# Substitutions in a minibinder against a VapC family toxin

Target, a type II toxin-antitoxin system VapC family toxin from Thermoprotei (possibly a single domain): MRRSSRMKVFVDANLLIYLNVPMPEEQARLVESFWGDLLREYDLFTNLLVLEEVVYVSRRKYGVQREETLEFIDRAILPHVELLPMGAELYPLFKL

Starting minibinder, 84 residues: EEEDLDFRLAVYNEETDTYKQVVLRYSPEGELEFTVGASVPSADGFLLDEDGDALALLPFPPDEEEVVTVPAEDAASYLPLLAE

Predicted starting complex, target first:
């Protein structure tokens, strides 16, 4: 059909980091509400580079251990978000 | 601790095969501000095409084209208007 069923949205690391780490109550509530709305209304995408950044920053900046972040990703992110492939065909785009 | 939240989305428009990068910034005062970038053809960046190549967020901040402030509870429903 000429139109997809839902719009596609690519999610950067910072939103996922904010969902994963301790945040002030008001900010956590806003981020969680926004995430819930995205899940209901859109087809969400990300890639392994984003997820690696989530793991790295969550540990370095917020003290969340790798195992905890991987559990969060497995439970809260990957069931709802499509991981896009990262093949060599993307390298010409990085060179631009 | 009081920090500004900011994060990015790339919103894909299938009709034009383009993306807009949207930066969301939440202030400690409780405001949420969208900064909307210009449409970017998929061929000009770290983008996906219609056939499911990887979607990537652009590596640089968008050129600012429009700044919109909305209540946080309405933010997700505003995204389709930005993709036009």
């Amino acid at each position: 059909m000429r139109r997809s069923s839902r719009m596609k949205v690519f999610v950067d690391a910072n939103l996922l980091i904010y969902l994963n780490v301790p945040m002030p109550e008001e900010q956590a509530r806003l981020v969680e509400s926004f995430w819930g709305d995205l899940l209901r209304e859109y087809d969400l995408f990300t890639n392994l580079l984003v997820l690696e950044e989530v793991v790295y920053v969550s540990r370095r900046k917020y003290g969340v251990q790798r195992e905890e972040t991987l559990e969060f990703i497995d439970r809260a992110i990957l069931p709802h978000v499509e991981l896009l492939p990262m093949g060599a065909e993307l390298y010409p785009l990085f060179k631009l | 601790e009081e920090e500004d939240l900011d994060f990015r989305l790339a919103v894909y428009n299938e009709e034009t095969d383009t993306y807009k990068q949207v930066v969301l910034r939440y202030s400690p005062e409780g405001e949420l501000e969208f900064t909307v970038g210009a449409s970017v053809p998929s061929a000009d960046g770290f983008l996906l095409d219609e056939d499911g190549d990887a979607l990537a967020l652009l590596p640089f901040p968008p050129d600012e084209e429009e700044v919109v402030t909305v209540p946080a509870e309405d933010a997700a429903s505003y995204l389709p208007l930005l993709a036009e």

The binder's first strand paired, backbone to backbone, with target K8, F10 and D12. Binder L5, F7 and L9 met a largely hydrophobic surface that included target V9, V11, L15, Y18 and F34, while a binder helix lay against target F34, D37 and Y42. All structures were predicted, and every binding outcome was computed from their interfaces rather than measured.

Each step modified the parent sequence, meaning the best design up to that point. Residues belong to the binder unless marked as the target's.

## The first strand and its surroundings

The first step combined L5I, F7Y and A76F. L5 had touched target Y18, M23 and Q27; F7, target N14, L15, Y18 and F34; and the helix residue A76, target F34, D37 and Y42. By the model, the variant was less likely to bind. It could not be placed reliably on the target, so contacts offered no explanation.

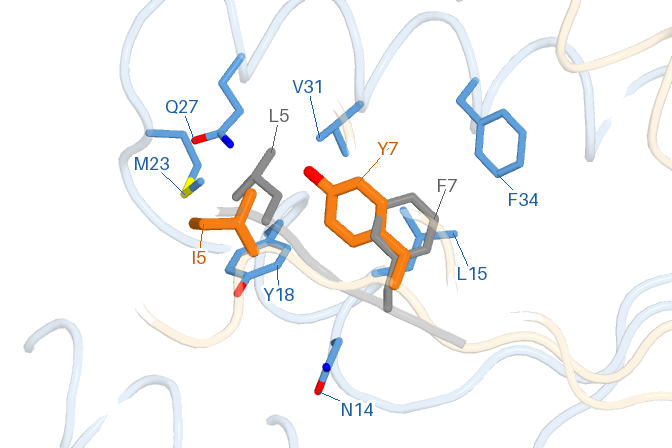
F7Y and L5I near target L15, Y18, M23 and F34, with old side chains in gray, new ones in orange and target residues in blue. These views use one predicted model apiece and draw its polar contacts as dashes; the discussion ignores those that don't recur across predictions.

E3K, F7L and A75G came next. The loop residue E3 had formed a salt bridge with target K61, and F7 and A75 had both touched target F34. The model judged binding less likely and gave no dependable arrangement. Charge reversal, loss of an aromatic ring or a helix-loosening glycine could each have contributed.

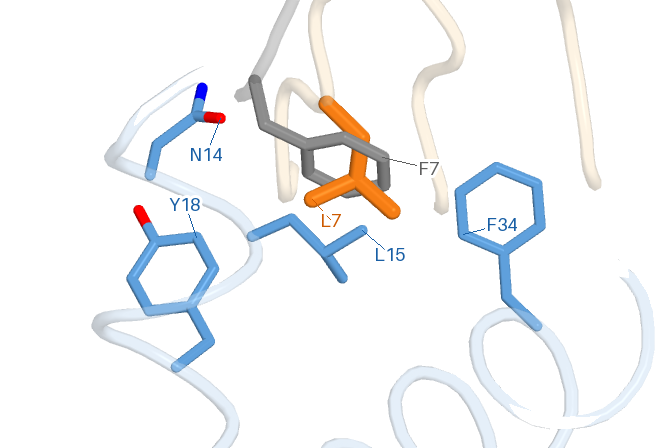
F7L among target N14, L15, Y18 and F34.

The third step made R8Y, A10H and F46W. R8 and A10 had paired with the backbone of target D12 and F10, respectively, while F46, in a loop, had no consistent partner. This design was predicted to be less likely to bind. Its placement was uncertain, leaving crowding of the paired strands only a possibility.

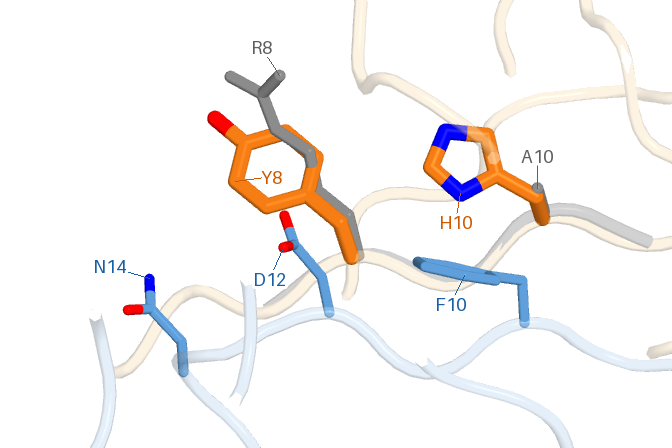
R8Y and A10H opposite target F10, D12 and N14.

F46M then changed that loop position alone. The modelled likelihood of binding stayed about the same, and the substitution was not kept. M46 only grazed target L84, and R8 added a hydrogen bond to target D12, apparently to little effect.

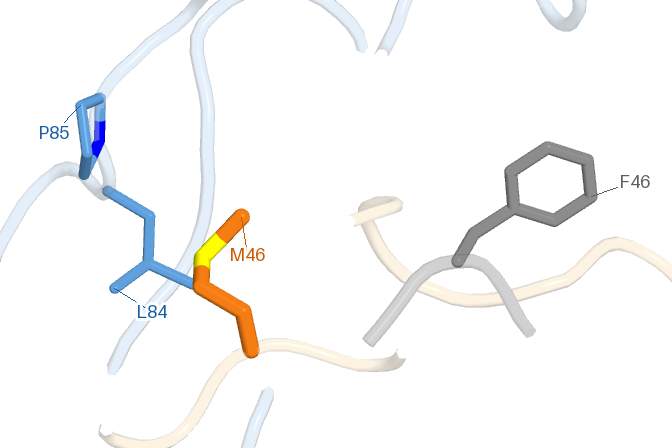
F46M near target L84 and P85, with the old binder laid onto the new pose.

Step five paired L9M with F46Y in the same loop. L9 had rested against target V9, V11 and F34. Binding became less likely in the model, which found no reliable position for the binder. Flexible methionine may have filled the site less well than leucine, although its effect was not separated from that of F46Y.

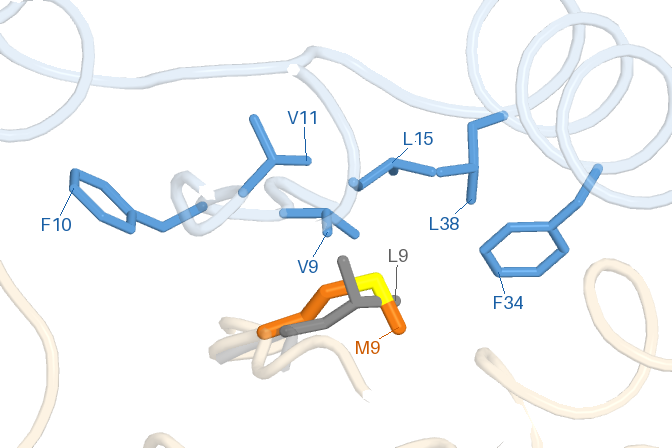
L9M among target V9, V11, L15, F34 and L38.

## The end of the strand and the nearby helix

Y12S replaced a tyrosine that had lain against target K8 and paired with its backbone. The model rated this variant more likely to bind, and it became the parent sequence. S12 kept the pairing and added a hydrogen bond to the backbone of target K8, while V11 gained contact with target M7. A short hydroxyl side chain probably suited the exposed backbone there better than a large ring.

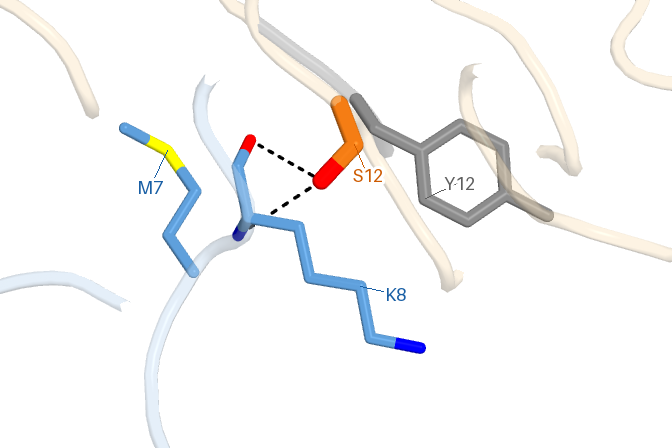
Y12S beside target M7 and K8.

P80R altered a helix residue that had touched target M7 and Y42. The result was less likely to bind, according to the model. R80 kept those contacts and formed hydrogen bonds with target E41 and Y42, but V11 lost target M7. The new bonds apparently did not repay the disturbed packing or the loss of proline's rigidity.

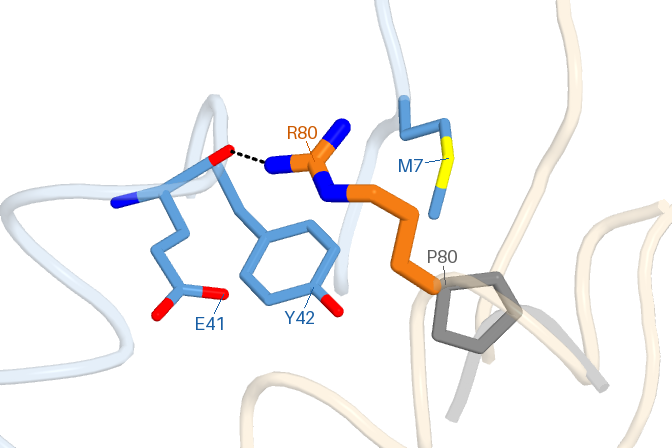
P80R near target M7, E41 and Y42.

Step eight joined S12W, at the serine bonded to target K8, with G52L, at a loop position without a regular contact. Predicted binding was less likely than for the parent sequence. W12 retained the strand pairing but lost serine's extra hydrogen bond, and L52 brushed target M86. The binder shifted, parting V11 from target M7 and L47 from target F10. This fitted a preference for a small polar residue at position 12, though G52L may have shared responsibility.

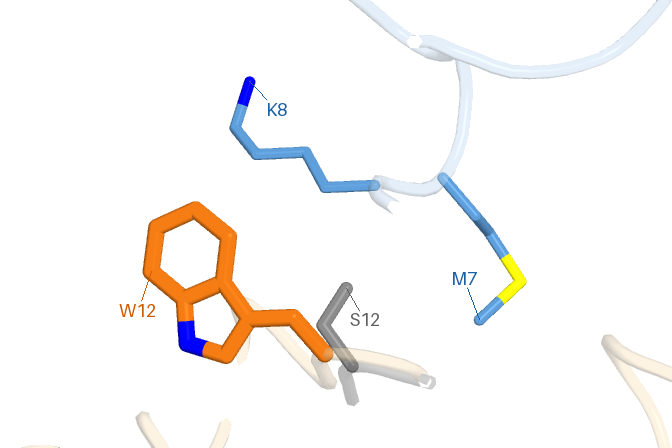
S12W beside target M7 and K8.

## Side chains facing the target helix, and the binder loops

Y26L, F46P and D53N were made together. In the parent sequence, Y26 on the second strand had touched target L30, F46 had reached target L84, and the loop residue D53 had no lasting partner. The design was more likely to bind by the model, and all three substitutions were carried forward. L26 still met target L30, P46 left target L84, N53 skimmed target E89, and L32 gained contact with target F34. Closer seating against the target helix was a plausible cause, but no single substitution could be credited.

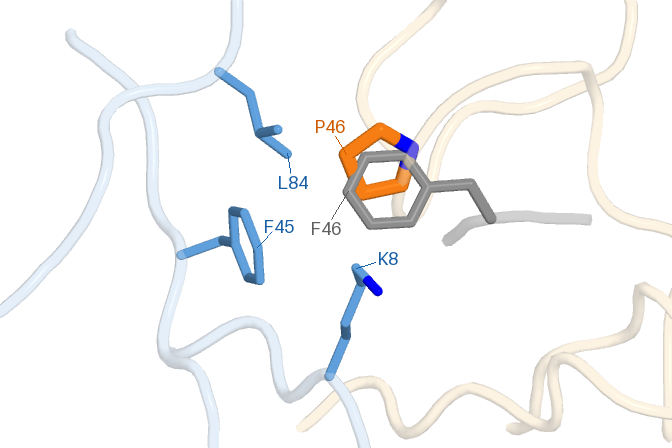
F46P with target K8, F45 and L84.

The tenth step introduced L48E and L79V. L48, in a loop, had made no persistent target contact, whereas L79, in the helix, had touched target M7 and Y42. The model found this variant far less likely to bind. V79 met target F34 and Y42, both it and V11 lost target M7, and E48 remained unengaged. These changes hardly explained so large a drop; a charge at position 48 may have disturbed the binder's own packing.

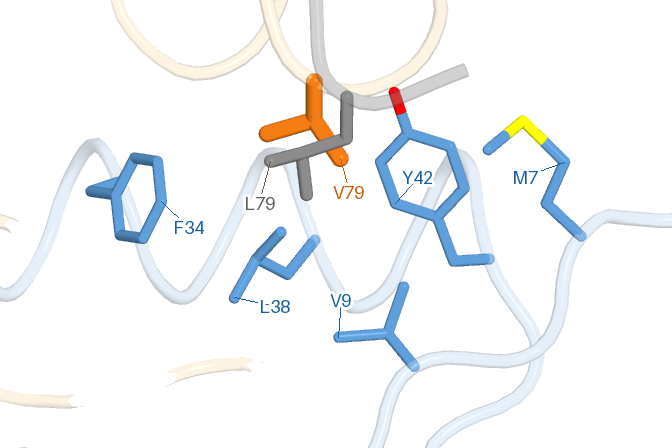
L79V among target M7, F34, L38 and Y42.

L32M and F34L both fell on the binder's third strand, where L32 had touched target F34 and the binder's own F34 had no stable target contact. Binding was computed to be more likely, making this the new parent sequence. M32 stayed against target F34, L34 remained outside the interface, and L9 now also reached target L38. The pair may have repacked the binder so that its first strand sat more snugly.

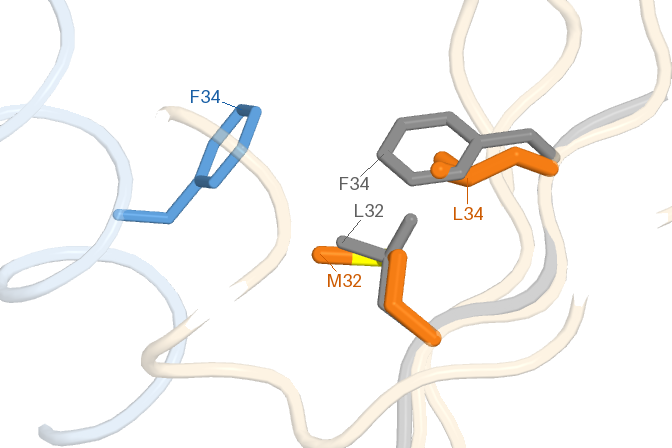
Binder substitutions L32M and F34L near target F34.

## The paired strand and the flanking helix

Step twelve comprised R8E, A54I and L79I. R8 had bonded with target D12, the loop residue A54 had no regular partner in this parent sequence, and L79 had lightly touched target M7, L38 and Y42. By the model, the combination was less likely to bind. E8 kept its contacts, I54 met target F10 and I79 met target Y42. D51 and N53 formed hydrogen bonds with target K8, but S12 lost its extra bond there, V11 lost target V9 and L47 lost target F10. The loop seemed to have gained contacts at the strand's expense.

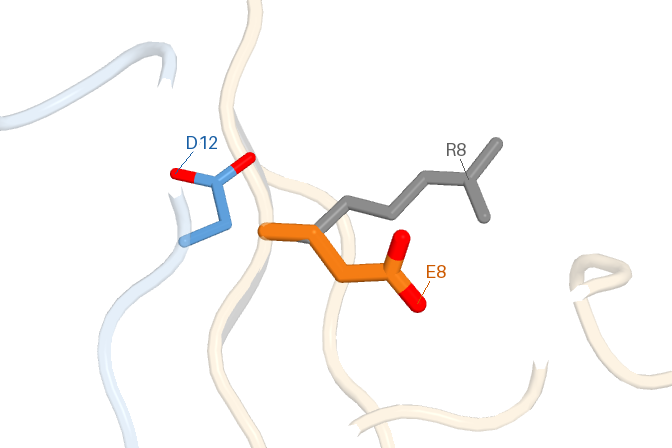
R8E opposite target D12.

A76K lengthened a small helix residue that had sat against target F34 and D37, with a backbone hydrogen bond to target Y42. The substitution made binding less likely in the model. K76 formed a salt bridge with target D37 but no longer touched target F34, suggesting that close hydrophobic fit mattered more here than charge pairing.

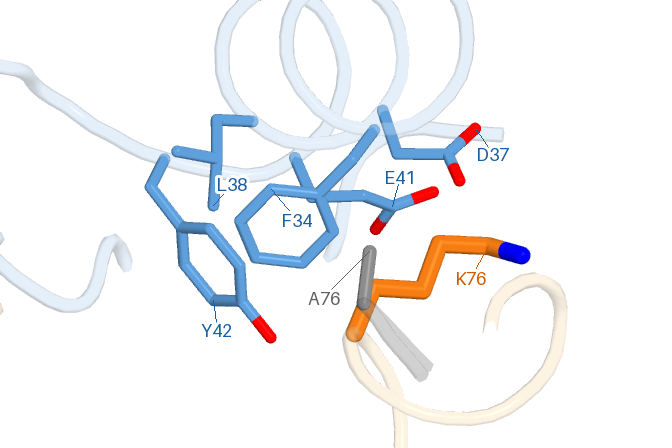
A76K near target F34, D37 and Y42.

E2D, L57R and L79Y followed. E2 had lain against target P24 and Q27, L57 by now had no consistent contact, and L79 had grazed target M7, L38 and Y42. The variant came out less likely to bind in the prediction. D2 kept its partners and R57 just reached target E53, while Y79 made no lasting contact and S12 lost its extra hydrogen bond. Loosening near the strand's end was a possible cause.

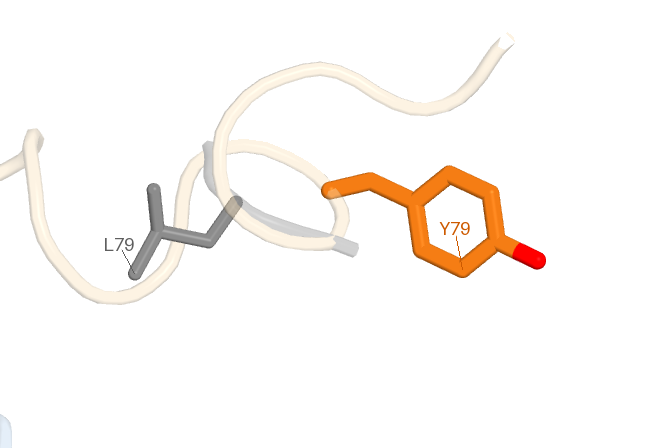
L79Y, with the old binder laid onto the new pose and no target residue close enough to be drawn.

Step fifteen made R8F, A10E and L57A, changing the residues paired with target D12 and F10 and the same unengaged loop leucine. The model again rated binding less likely. E10 stayed paired, but F8 lost its backbone pairing with target D12. S12 also lost its extra bond, and V11 and P80 left target M7, which suggested a poorer fit along the strand.

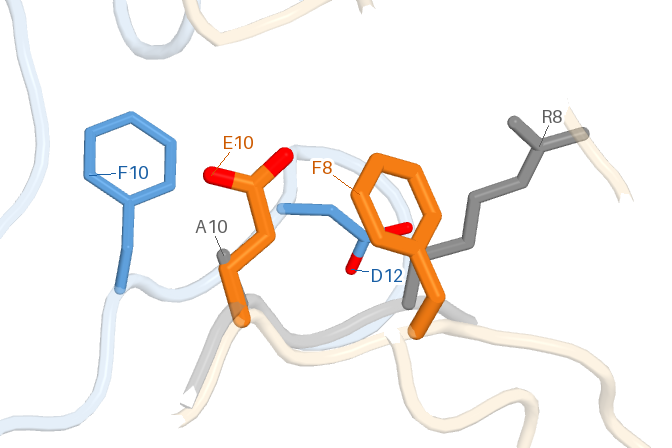
R8F and A10E opposite target F10 and D12.

R8E was then made alone, at the arginine paired with target D12. The design was about as likely to bind by the model, and the parent sequence was retained. E8 preserved the backbone bonds despite bringing a like charge near target D12, so this contact probably depended mainly on the backbone. The decline in step twelve therefore more plausibly involved A54I or L79I.

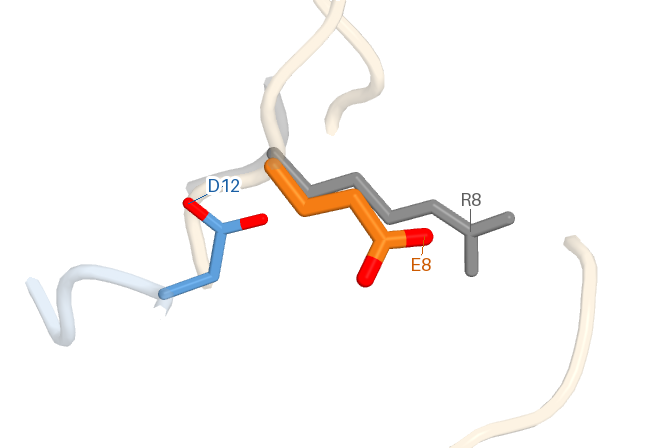
R8E beside target D12.

## The whole interface

The best design came from step eleven and carried Y12S, Y26L, L32M, F34L, F46P and D53N. By the model, it was far more likely to bind than the starting design, and its interface was predicted with confidence.

Final sequence: EEEDLDFRLAVSNEETDTYKQVVLRLSPEGEMELTVGASVPSADGPLLDEDGNALALLPFPPDEEEVVTVPAEDAASYLPLLAE

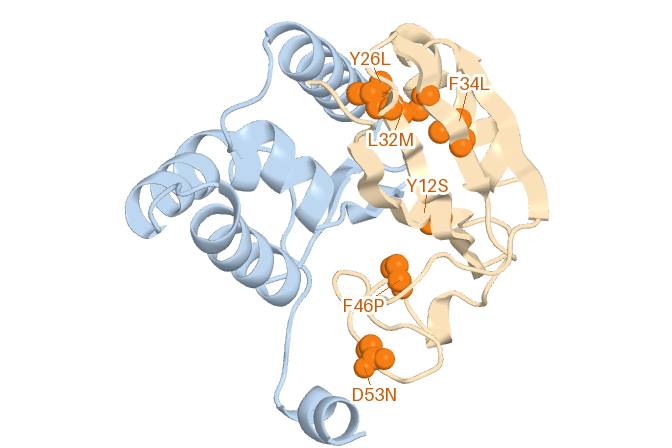
The final complex, with the target in pale blue, the binder in pale orange and side chains that differ from the start as orange spheres.

The predictions favored a strand whose backbone paired with target D12, F10 and K8 through binder positions 8, 10 and 12. Position 8 accepted arginine or glutamate, while position 12 did best with a small hydrogen-bonding serine. Hydrophobic L5, F7, L9 and V11 covered the adjoining surface, and L24, L26, M32 and the small A75 and A76 gathered around target L30 and F34. P80 lay against target M7 and Y42.

The predictions disfavored aromatic residues at position 12 and long, positively charged ones at 76 and 80, even when the latter added polar bonds. Changes to F7, L9, A10 or L79, and a charge at position 48, also appeared in poorer designs, though only alongside other substitutions. Overall, the model favored keeping the strand pairing and the close packing around target M7 and F34 over adding polar contacts at the rim.